User: The target is large ribosomal subunit protein bL9, from bacteria.

Target sequence: MRKEKGMKIILKEDVKGLGKAGAIVNVAEGYGRNFLLPQKKAVDATPDNLKKAEKEKKKEEEKQKHLIVDAQELAKKVNEYSITISRQVGEGEKMFGAVTSSDIAEALKKEGINIDKRQVYIEKPIKDLGLFQVPIKIHQDITSLLKVWIVKA

Starting nanobody, numbered sequentially along the chain: QVQLQESGGGLVQAGDSLRLSCTTSGSTFSDYDFGWFRQAPGEEREFGASISRGGVTNYADSVKGRFTISRDNAKNTVYLQMNSLKAEDTAVYYCAAWLAGRRPGGRIKVYWGQGTQVTVSS

Predicted structure:
């Protein structure tokens, strides 16, 4: 029996065991022609499609670089920023209620900084007055330390 | 341990300028970040301005452009120059000092002065 010919394709989506979207891979011709291409999981690695894929890859890389720069600028701003949260205290200067990730996210939103509560990293709700350094995850591998003042109302 | 003493408060007229000083003793001044906070009667204590040990400044929007925080490491003193004072600036002004941590999370020990009264009449 003749050995099945290979073909070169460009993935349009992640395919487990084969590669990620945008990868150029060699596959068995039957697999490419009868599965990947008809299901639009890939396109032929023709000269035109290779050129288009490289242009799209470069465009995506520039977009990601821009997003990282924006995240670094935001991280720099947040790293120097302070917010103030007021809490009532009872006997012995114990706070009524604790300060949560949600409280911090809301306080930041009031200052025009949109951070989701899941980006605010505290191990447990803060039950004491004072100054705290709170990690804020701005982007993958970019974390700032927000200063949070918790003061008596 | 650092100890803080504010001075320079008083009664002034709207539009006047006033300079607050905060002197330190005990510890190495140059290792600390400093800030000025204020508290009007019946109000929350609010952030006014801060200066890092490297000289980076931050200001609350309500005082930006009118107040200037500075530090003189040779004199172990932090200043708050307050220009174009308004009635709304009437408050007790507190100097604060802390060592900025490098690790995420946790409480930072803050040393507070006893405060100096600033009263701005119209």
């Amino acid at each position: 029996m003749r050995k099945e010919k290979g073909m070169k394709i460009i993935l349009k989506e992640d395919v487990k065991g084969l590669g990620k979207a945008g990868a150029i891979v060699n596959v068995a011709e039957g697999y490419g022609r009868n599965f990947l291409l008809p299901q639009k999981k890939a396109v032929d690695a023709t000269p035109d499609n290779l050129k288009k894929a490289e242009k799209e890859k470069k465009k995506e890389e520039e977009k990601q670089k821009h997003l990282i720069v924006d995240a670094q600028e935001l991280a720099k701003k947040v790293n120097e920023y302070s917010i103030t949260i007021s809490r009532q205290v009872g006997e012995g200067e114990k706070m009524f209620g604790a300060v949560t990730s949600s409280d911090i996210a809301e306080a930041l939103k009031k200052e025009g900084i949109n951070i989701d509560k899941r980006q605010v990293y505290i191990e447990k709700p803060i039950k004491d007055l004072g100054l705290f350094q709170v990690p804020i995850k701005i982007h993958q591998d970019i974390t700032s330390l927000l200063k949070v003042w918790i003061v008596k109302a | 341990q650092v100890q803080l003493q504010e001075s320079g408060g008083g009664l002034v007229q709207a539009g006047d300028s006033l300079r607050l000083s905060c002197t330190t003793s005990g510890s190495t001044f140059s290792d600390y970040d400093f800030g000025w906070f204020r508290q009007a009667p019946g109000e929350e204590r609010e952030f006014g301005a801060s200066i890092s040990r490297g000289g980076v400044t931050n200001y609350a929007d309500s005082v930006k452009g009118r107040f200037t925080i500075s530090r003189d490491n040779a004199k172990n003193t932090v200043y708050l120059q307050m220009n174009s004072l308004k009635a709304e600036d009437t408050a007790v002004y507190y100097c604060a000092a802390w060592l900025a941590g490098r690790r995420p999370g946790g409480r930072i020990k803050v040393y507070w002065g006893q405060g100096t009264q600033v009263t701005v009449s119209s």

Model: Every structure and outcome discussed here comes from a computer model, so the effects are plausible predictions that no measurement has confirmed.

User: What happens with leucine in place of the binder's Val56, in CDR2?

Model: It is predicted to be harmless. Valine rests against the target's Glu80, and the longer leucine also reaches Tyr81. The binder's Glu44 gains a salt bridge to target Lys152 and its Ser52 a hydrogen bond to Glu80, but its Trp112 leaves target Trp149. With no net gain, the starting design remains the parent sequence.

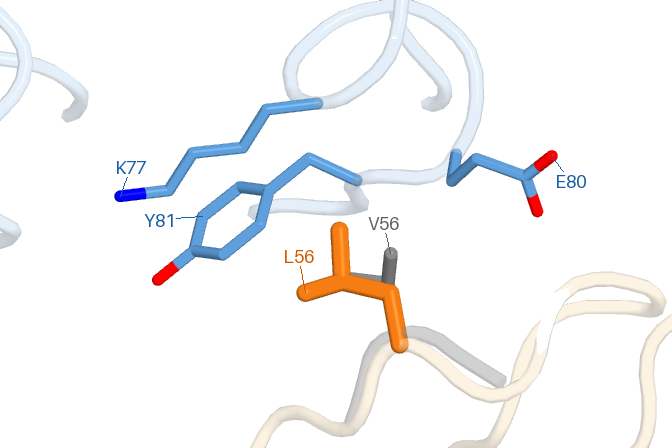
Leucine in place of Val56 near target Lys77, Glu80 and Tyr81, with the old binder laid onto the new pose; close-ups show old side chains gray, new ones orange and target residues blue. Each close-up shows one of several predicted models, with close polar atoms joined by dashes; the description keeps to bonds found in a majority of the models.

User: What about leucine in place of Ala100 and histidine in place of Lys109, both in CDR3?

Model: The pair is predicted to leave binding about the same. Alanine only grazes the target's Gln133, whereas leucine lies against both Gln133 and Lys147. Position 109 has no lasting contact either way. The added contact brings no evident benefit, and neither mutation is kept.

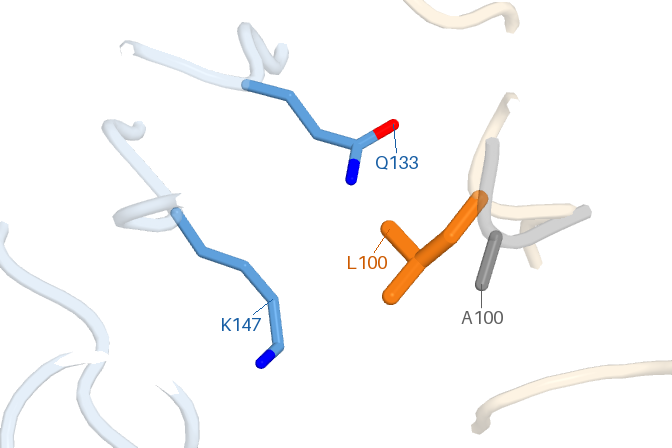
Leucine in place of Ala100, with target Gln133 and Lys147.

User: And asparagine in place of Arg103, in the same loop?

Model: This candidate is predicted to be neutral. Both side chains merely brush the target's Gln133, so arginine's charge seems dispensable. The binder's Trp98 and Pro104 pick up contacts with target Lys147 and Leu145, respectively, but the parent sequence stays.

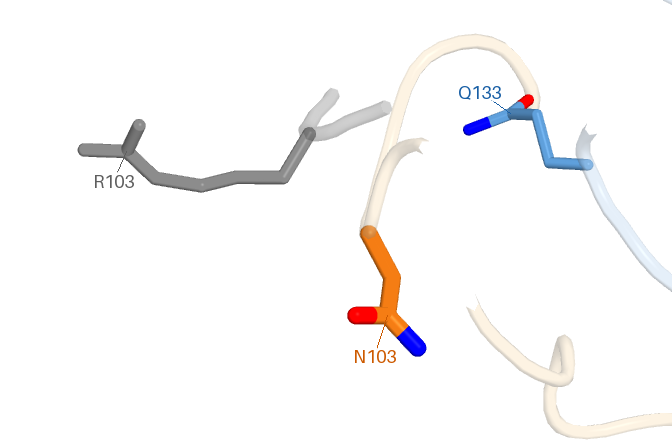
Asparagine in place of Arg103, beside target Gln133.

User: How does arginine fare in place of CDR3's Trp98?

Model: It is predicted to diminish binding sharply. Tryptophan sits against the target's Leu131 and Trp149, and with arginine the model finds no reliable placement for the binder. A flexible, charged side chain is probably a poor substitute for a ring on this hydrophobic patch.

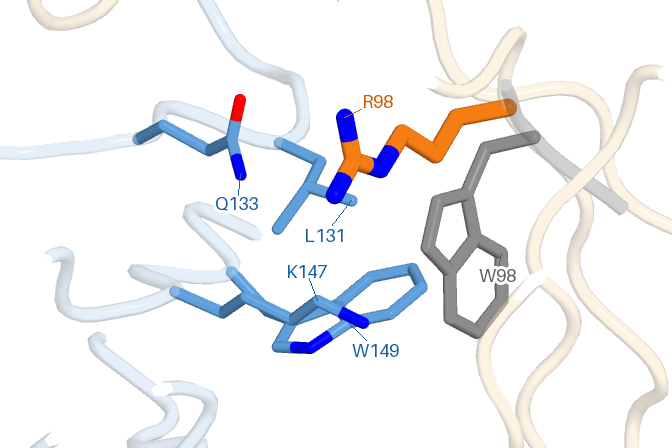
Arginine in place of Trp98, with target Leu131, Gln133, Lys147 and Trp149.

User: Suppose CDR3 has methionine in place of Trp98, asparagine in place of Arg103 and histidine in place of Gly105?

Model: Together they are predicted to be harmful, and the binding pose becomes uncertain. Methionine removes the ring next to target Trp149, while histidine replaces a glycine whose backbone hydrogen-bonds to that of target Gln133. Asparagine was tolerated alone, so suspicion falls on the other two, though their effects cannot be separated.

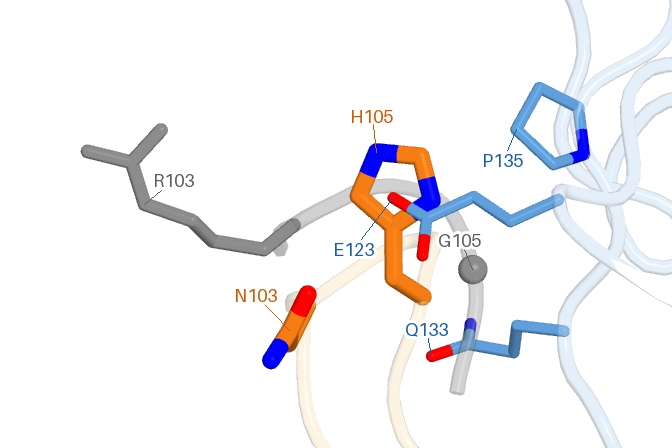
Histidine in place of Gly105 and asparagine in place of Arg103, with target Glu123, Gln133 and Pro135.

User: What of isoleucine in place of Trp98, asparagine in place of Gly101 and threonine in place of Gly105?

Model: This combination is predicted to diminish binding, with no dependable pose. In the parent sequence, both glycines use their backbones to hydrogen-bond with the target's Gln133. Side chains there could restrict the loop's shape, and isoleucine lacks tryptophan's flat face. Any of the three might be responsible.

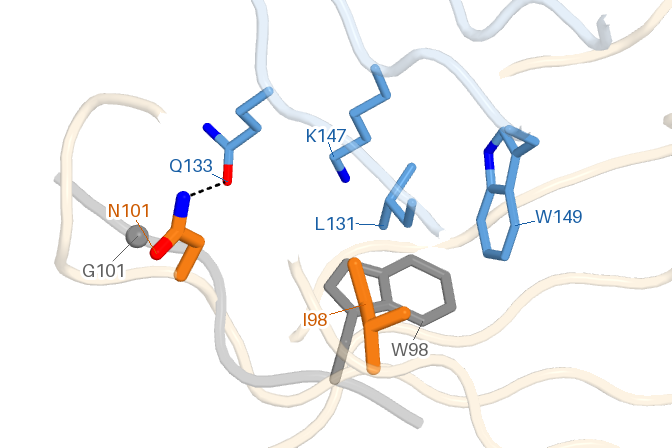
Isoleucine in place of Trp98 and asparagine in place of Gly101, with target Leu131, Gln133, Lys147 and Trp149.

User: What comes of alanine in place of Asp33 in CDR1, with asparagine in place of Gly106 and glutamine in place of Arg107 in CDR3?

Model: They are predicted to boost binding greatly, and this candidate becomes the parent sequence. Position 33 makes no persistent contact before or after. Asn106 gives up glycine's backbone hydrogen bond to target Gln133 and just skims Leu131 and Phe132. Gln107 preserves arginine's contacts with target Asp128 and Phe132 and its hydrogen bond to the Leu129 backbone.

Elsewhere, the backbone of binder Phe47 gains a hydrogen bond to target Thr84, binder Pro104 meets target Leu145, and binder Val110 meets target Gly130. The binder's Asp61 no longer sits near the like-charged target Glu111, while its Gly101 and Ile108 loosen their hold on Gln133. The whole binder may be settling into a better fit, but no single mutation can take the credit.

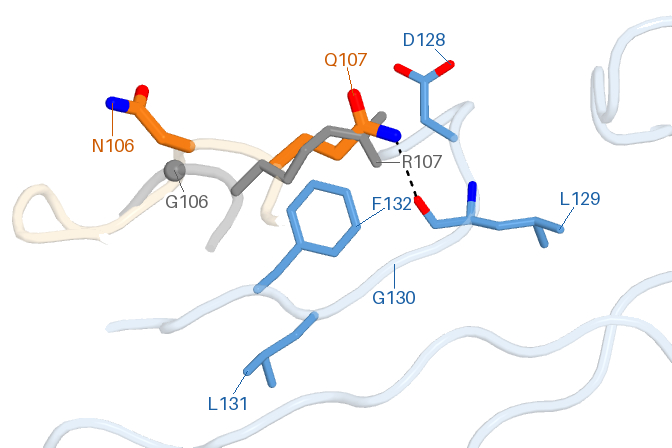
Glutamine in place of Arg107 and asparagine in place of Gly106, along target Asp128 through Phe132.

User: What does valine do in place of Ile108, in CDR3?

Model: Though it removes just one carbon, it is predicted to be very harmful. Isoleucine grips the target's Leu131 through both a backbone hydrogen bond and side-chain contact. With valine the model cannot settle on a pose, suggesting that this spot needs a close hydrophobic fit.

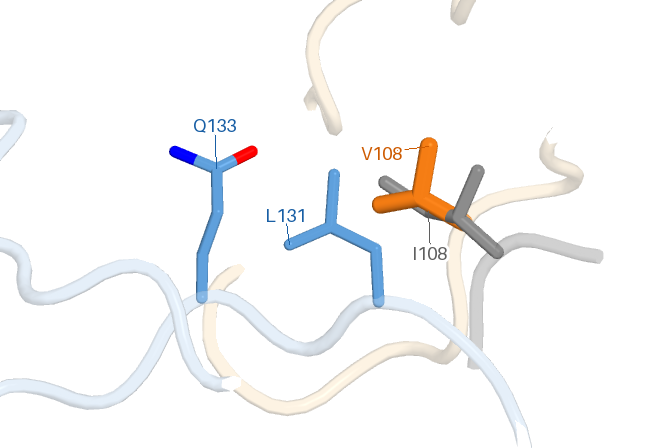
Valine in place of Ile108, with target Leu131 and Gln133.

User: And leucines in place of both Ala100 and Gly101?

Model: The pair is predicted to diminish binding severely, leaving the binder's position unclear. Ala100 has no stable contact, and Gly101 only grazes target Gln133. Leucine at 100 was tolerated in an earlier candidate, which hints that the loop needs its glycine at 101, although the parent sequence has changed since then.

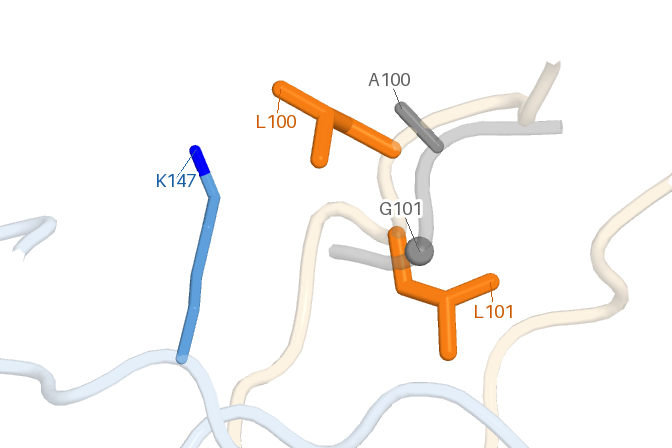
Leucines in place of Ala100 and Gly101, with target Lys147.

User: How about alanine in place of Gly105 with methionine in place of Ile108?

Model: These are predicted to be highly harmful, and no convincing pose emerges. Both original residues make backbone hydrogen bonds, Gly105 to target Gln133 and Ile108 to target Leu131. An added methyl group or a longer, floppier side chain could each upset that pairing.

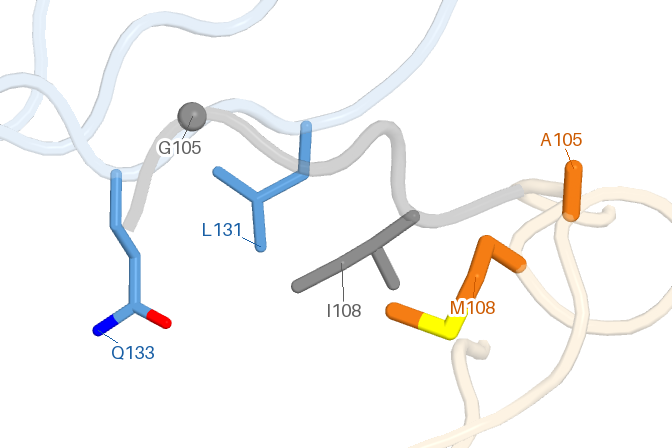
Methionine in place of Ile108 and alanine in place of Gly105, laid onto the earlier design's pose beside target Leu131 and Gln133.

User: What about serine in place of Gly101 and isoleucine in place of Pro104?

Model: This candidate is predicted to diminish binding greatly and cannot be placed with confidence. Pro104 nestles against the target's Pro135 and Leu145, while Gly101 hardly reaches Gln133. Proline and glycine often shape turns, so losing either may distort CDR3.

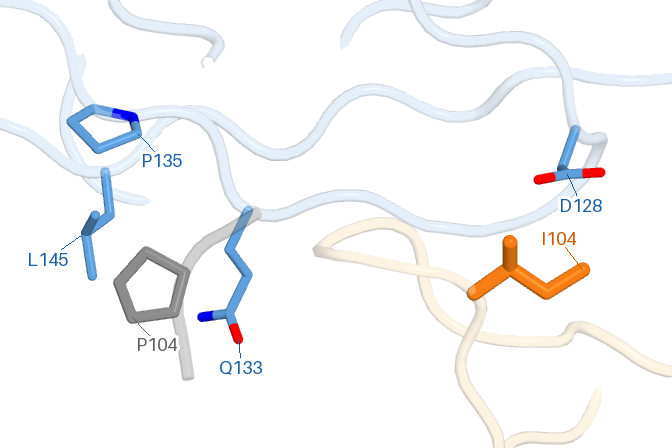
Isoleucine in place of Pro104, laid onto the earlier design's pose with target Asp128, Gln133, Pro135 and Leu145.

User: What happens with leucine in place of Trp98?

Model: On its own it is predicted to be very harmful. Tryptophan's contacts with target Leu131 and Trp149 give way to an unresolved pose. Leucine is hydrophobic too, so greasiness alone seems insufficient, and an aromatic ring may be what counts.

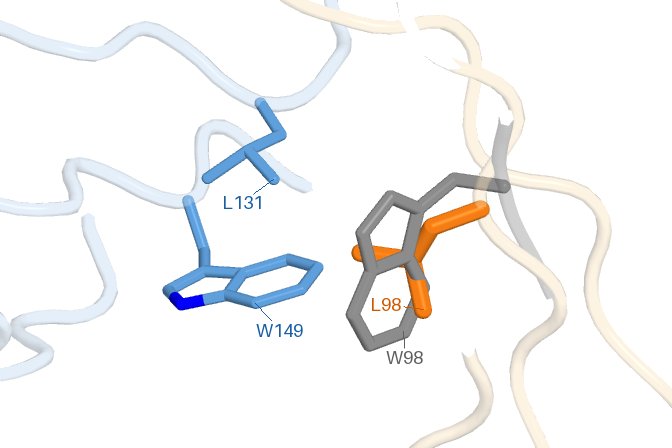
Leucine in place of Trp98, laid onto the earlier design's pose with target Leu131 and Trp149.

User: And glycine in place of Ala100?

Model: That is predicted to be helpful, and it joins the parent sequence. Neither residue has a sustained contact with the target, so contacts do not explain the gain. Glycine may let CDR3 adopt its bound shape more easily.

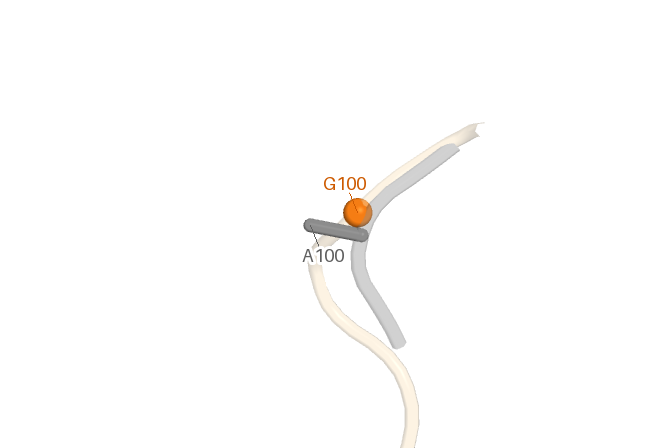
Glycine in place of Ala100, with no target residue close enough to be drawn.

User: How does phenylalanine fare in place of Gly105?

Model: It is predicted to diminish binding drastically. Glycine's backbone pairs with that of target Gln133, whereas phenylalanine yields no trustworthy pose. This mutation isolates position 105, and the result agrees with the combinations carrying histidine, threonine or alanine there. The loop probably needs glycine's small size or backbone freedom.

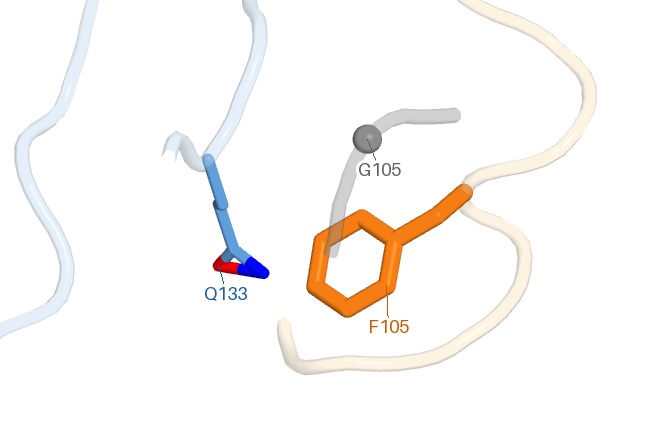
Phenylalanine in place of Gly105, laid onto the earlier design's pose beside target Gln133.

User: What of lysine in place of the binder's Gln107?

Model: Lysine is predicted to be strongly harmful. It retains the hydrogen bond to the target's Leu129 backbone and the contact with Phe132, but loses Asp128 despite their opposite charges. Binder Ile108 regains target Gln133, while binder Phe47 and Pro104 lose target Thr84 and Leu145. Glutamine and arginine both touch Asp128, so their flat, branched tips may fit better than lysine's.

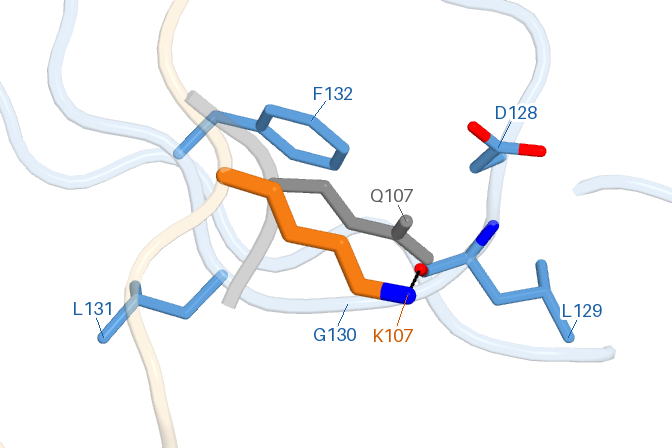
Lysine in place of Gln107, along target Asp128 through Phe132.

User: And asparagine in place of Arg102, in CDR3?

Model: It is predicted to be very harmful, with the model unsure where the binder sits. Arginine makes only glancing contact with target Gln133, too little to explain so large an effect. It may support the loop's conformation instead.

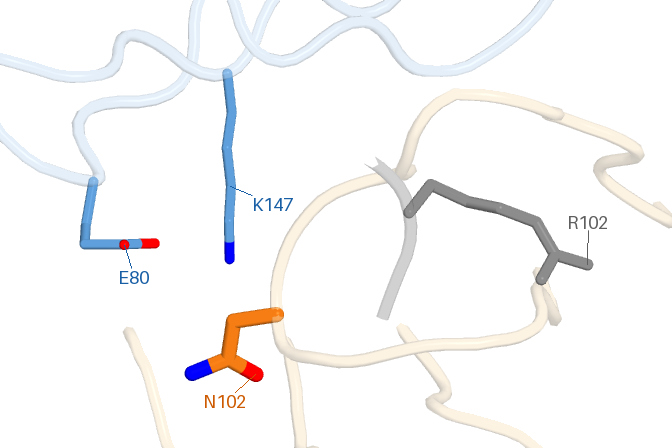
Asparagine in place of Arg102, laid onto the earlier design's pose with target Glu80 and Lys147.

User: What about threonine in place of Ser52 in CDR2, with histidine in place of Trp98?

Model: The two are predicted to boost binding, and both enter the parent sequence. Position 52 has no regular contact either way, while histidine keeps tryptophan's contacts with target Leu131 and Trp149. Unlike arginine, methionine, isoleucine and leucine, it is aromatic, which may be why it is accepted. The contacts do not reveal which mutation supplies the gain.

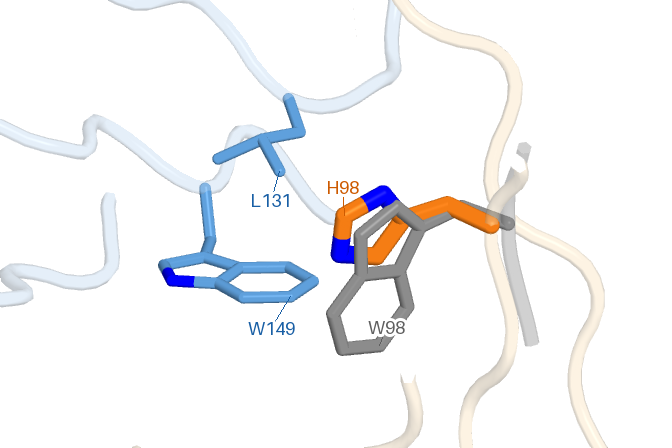
Histidine in place of Trp98, with target Leu131 and Trp149.

User: Which design is best overall?

Model: That last candidate, which is predicted to bind far better than the start and has a confidently modelled interface. It carries Ala33, Thr52, His98, Gly100, Asn106 and Gln107.

Final sequence: QVQLQESGGGLVQAGDSLRLSCTTSGSTFSDYAFGWFRQAPGEEREFGASITRGGVTNYADSVKGRFTISRDNAKNTVYLQMNSLKAEDTAVYYCAAHLGGRRPGNQIKVYWGQGTQVTVSS

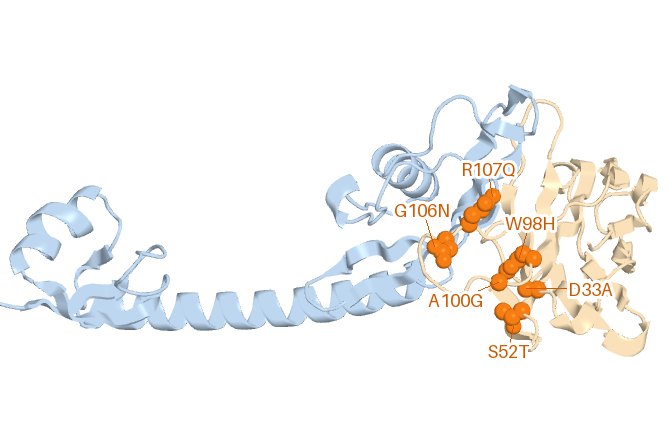
The final complex, with the target pale blue, the binder pale orange and side chains that differ from the start as orange spheres.

User: So what does this target want from a binder?

Model: The predictions favor a CDR3 that pairs backbone to backbone with the target's strand at Leu131 and Gln133, using isoleucine at 108 and glycine at 105. They also favor covering the hydrophobic patch at target Leu131 and Trp149 with an aromatic ring at binder position 98, alongside Val110 and framework Phe37.

Around that core, the binder's Pro104 fits against target Pro135 and Leu145, and its Gln107 spans target Asp128, Leu129 and Phe132. The framework contributes too, with Phe47 at target Ser82 and Thr84, Glu44 at Ser86, and Trp112 at Val151.

Within the loop, the predictions favor glycine at 100 and keeping Gly101 and Arg102, though the evidence for 101 comes only from combined mutations. They argue against non-aromatic residues at 98, a side chain at 105, lysine at 107 and shortening Ile108. Extra bulk at 56 or 100 adds contacts without any predicted benefit.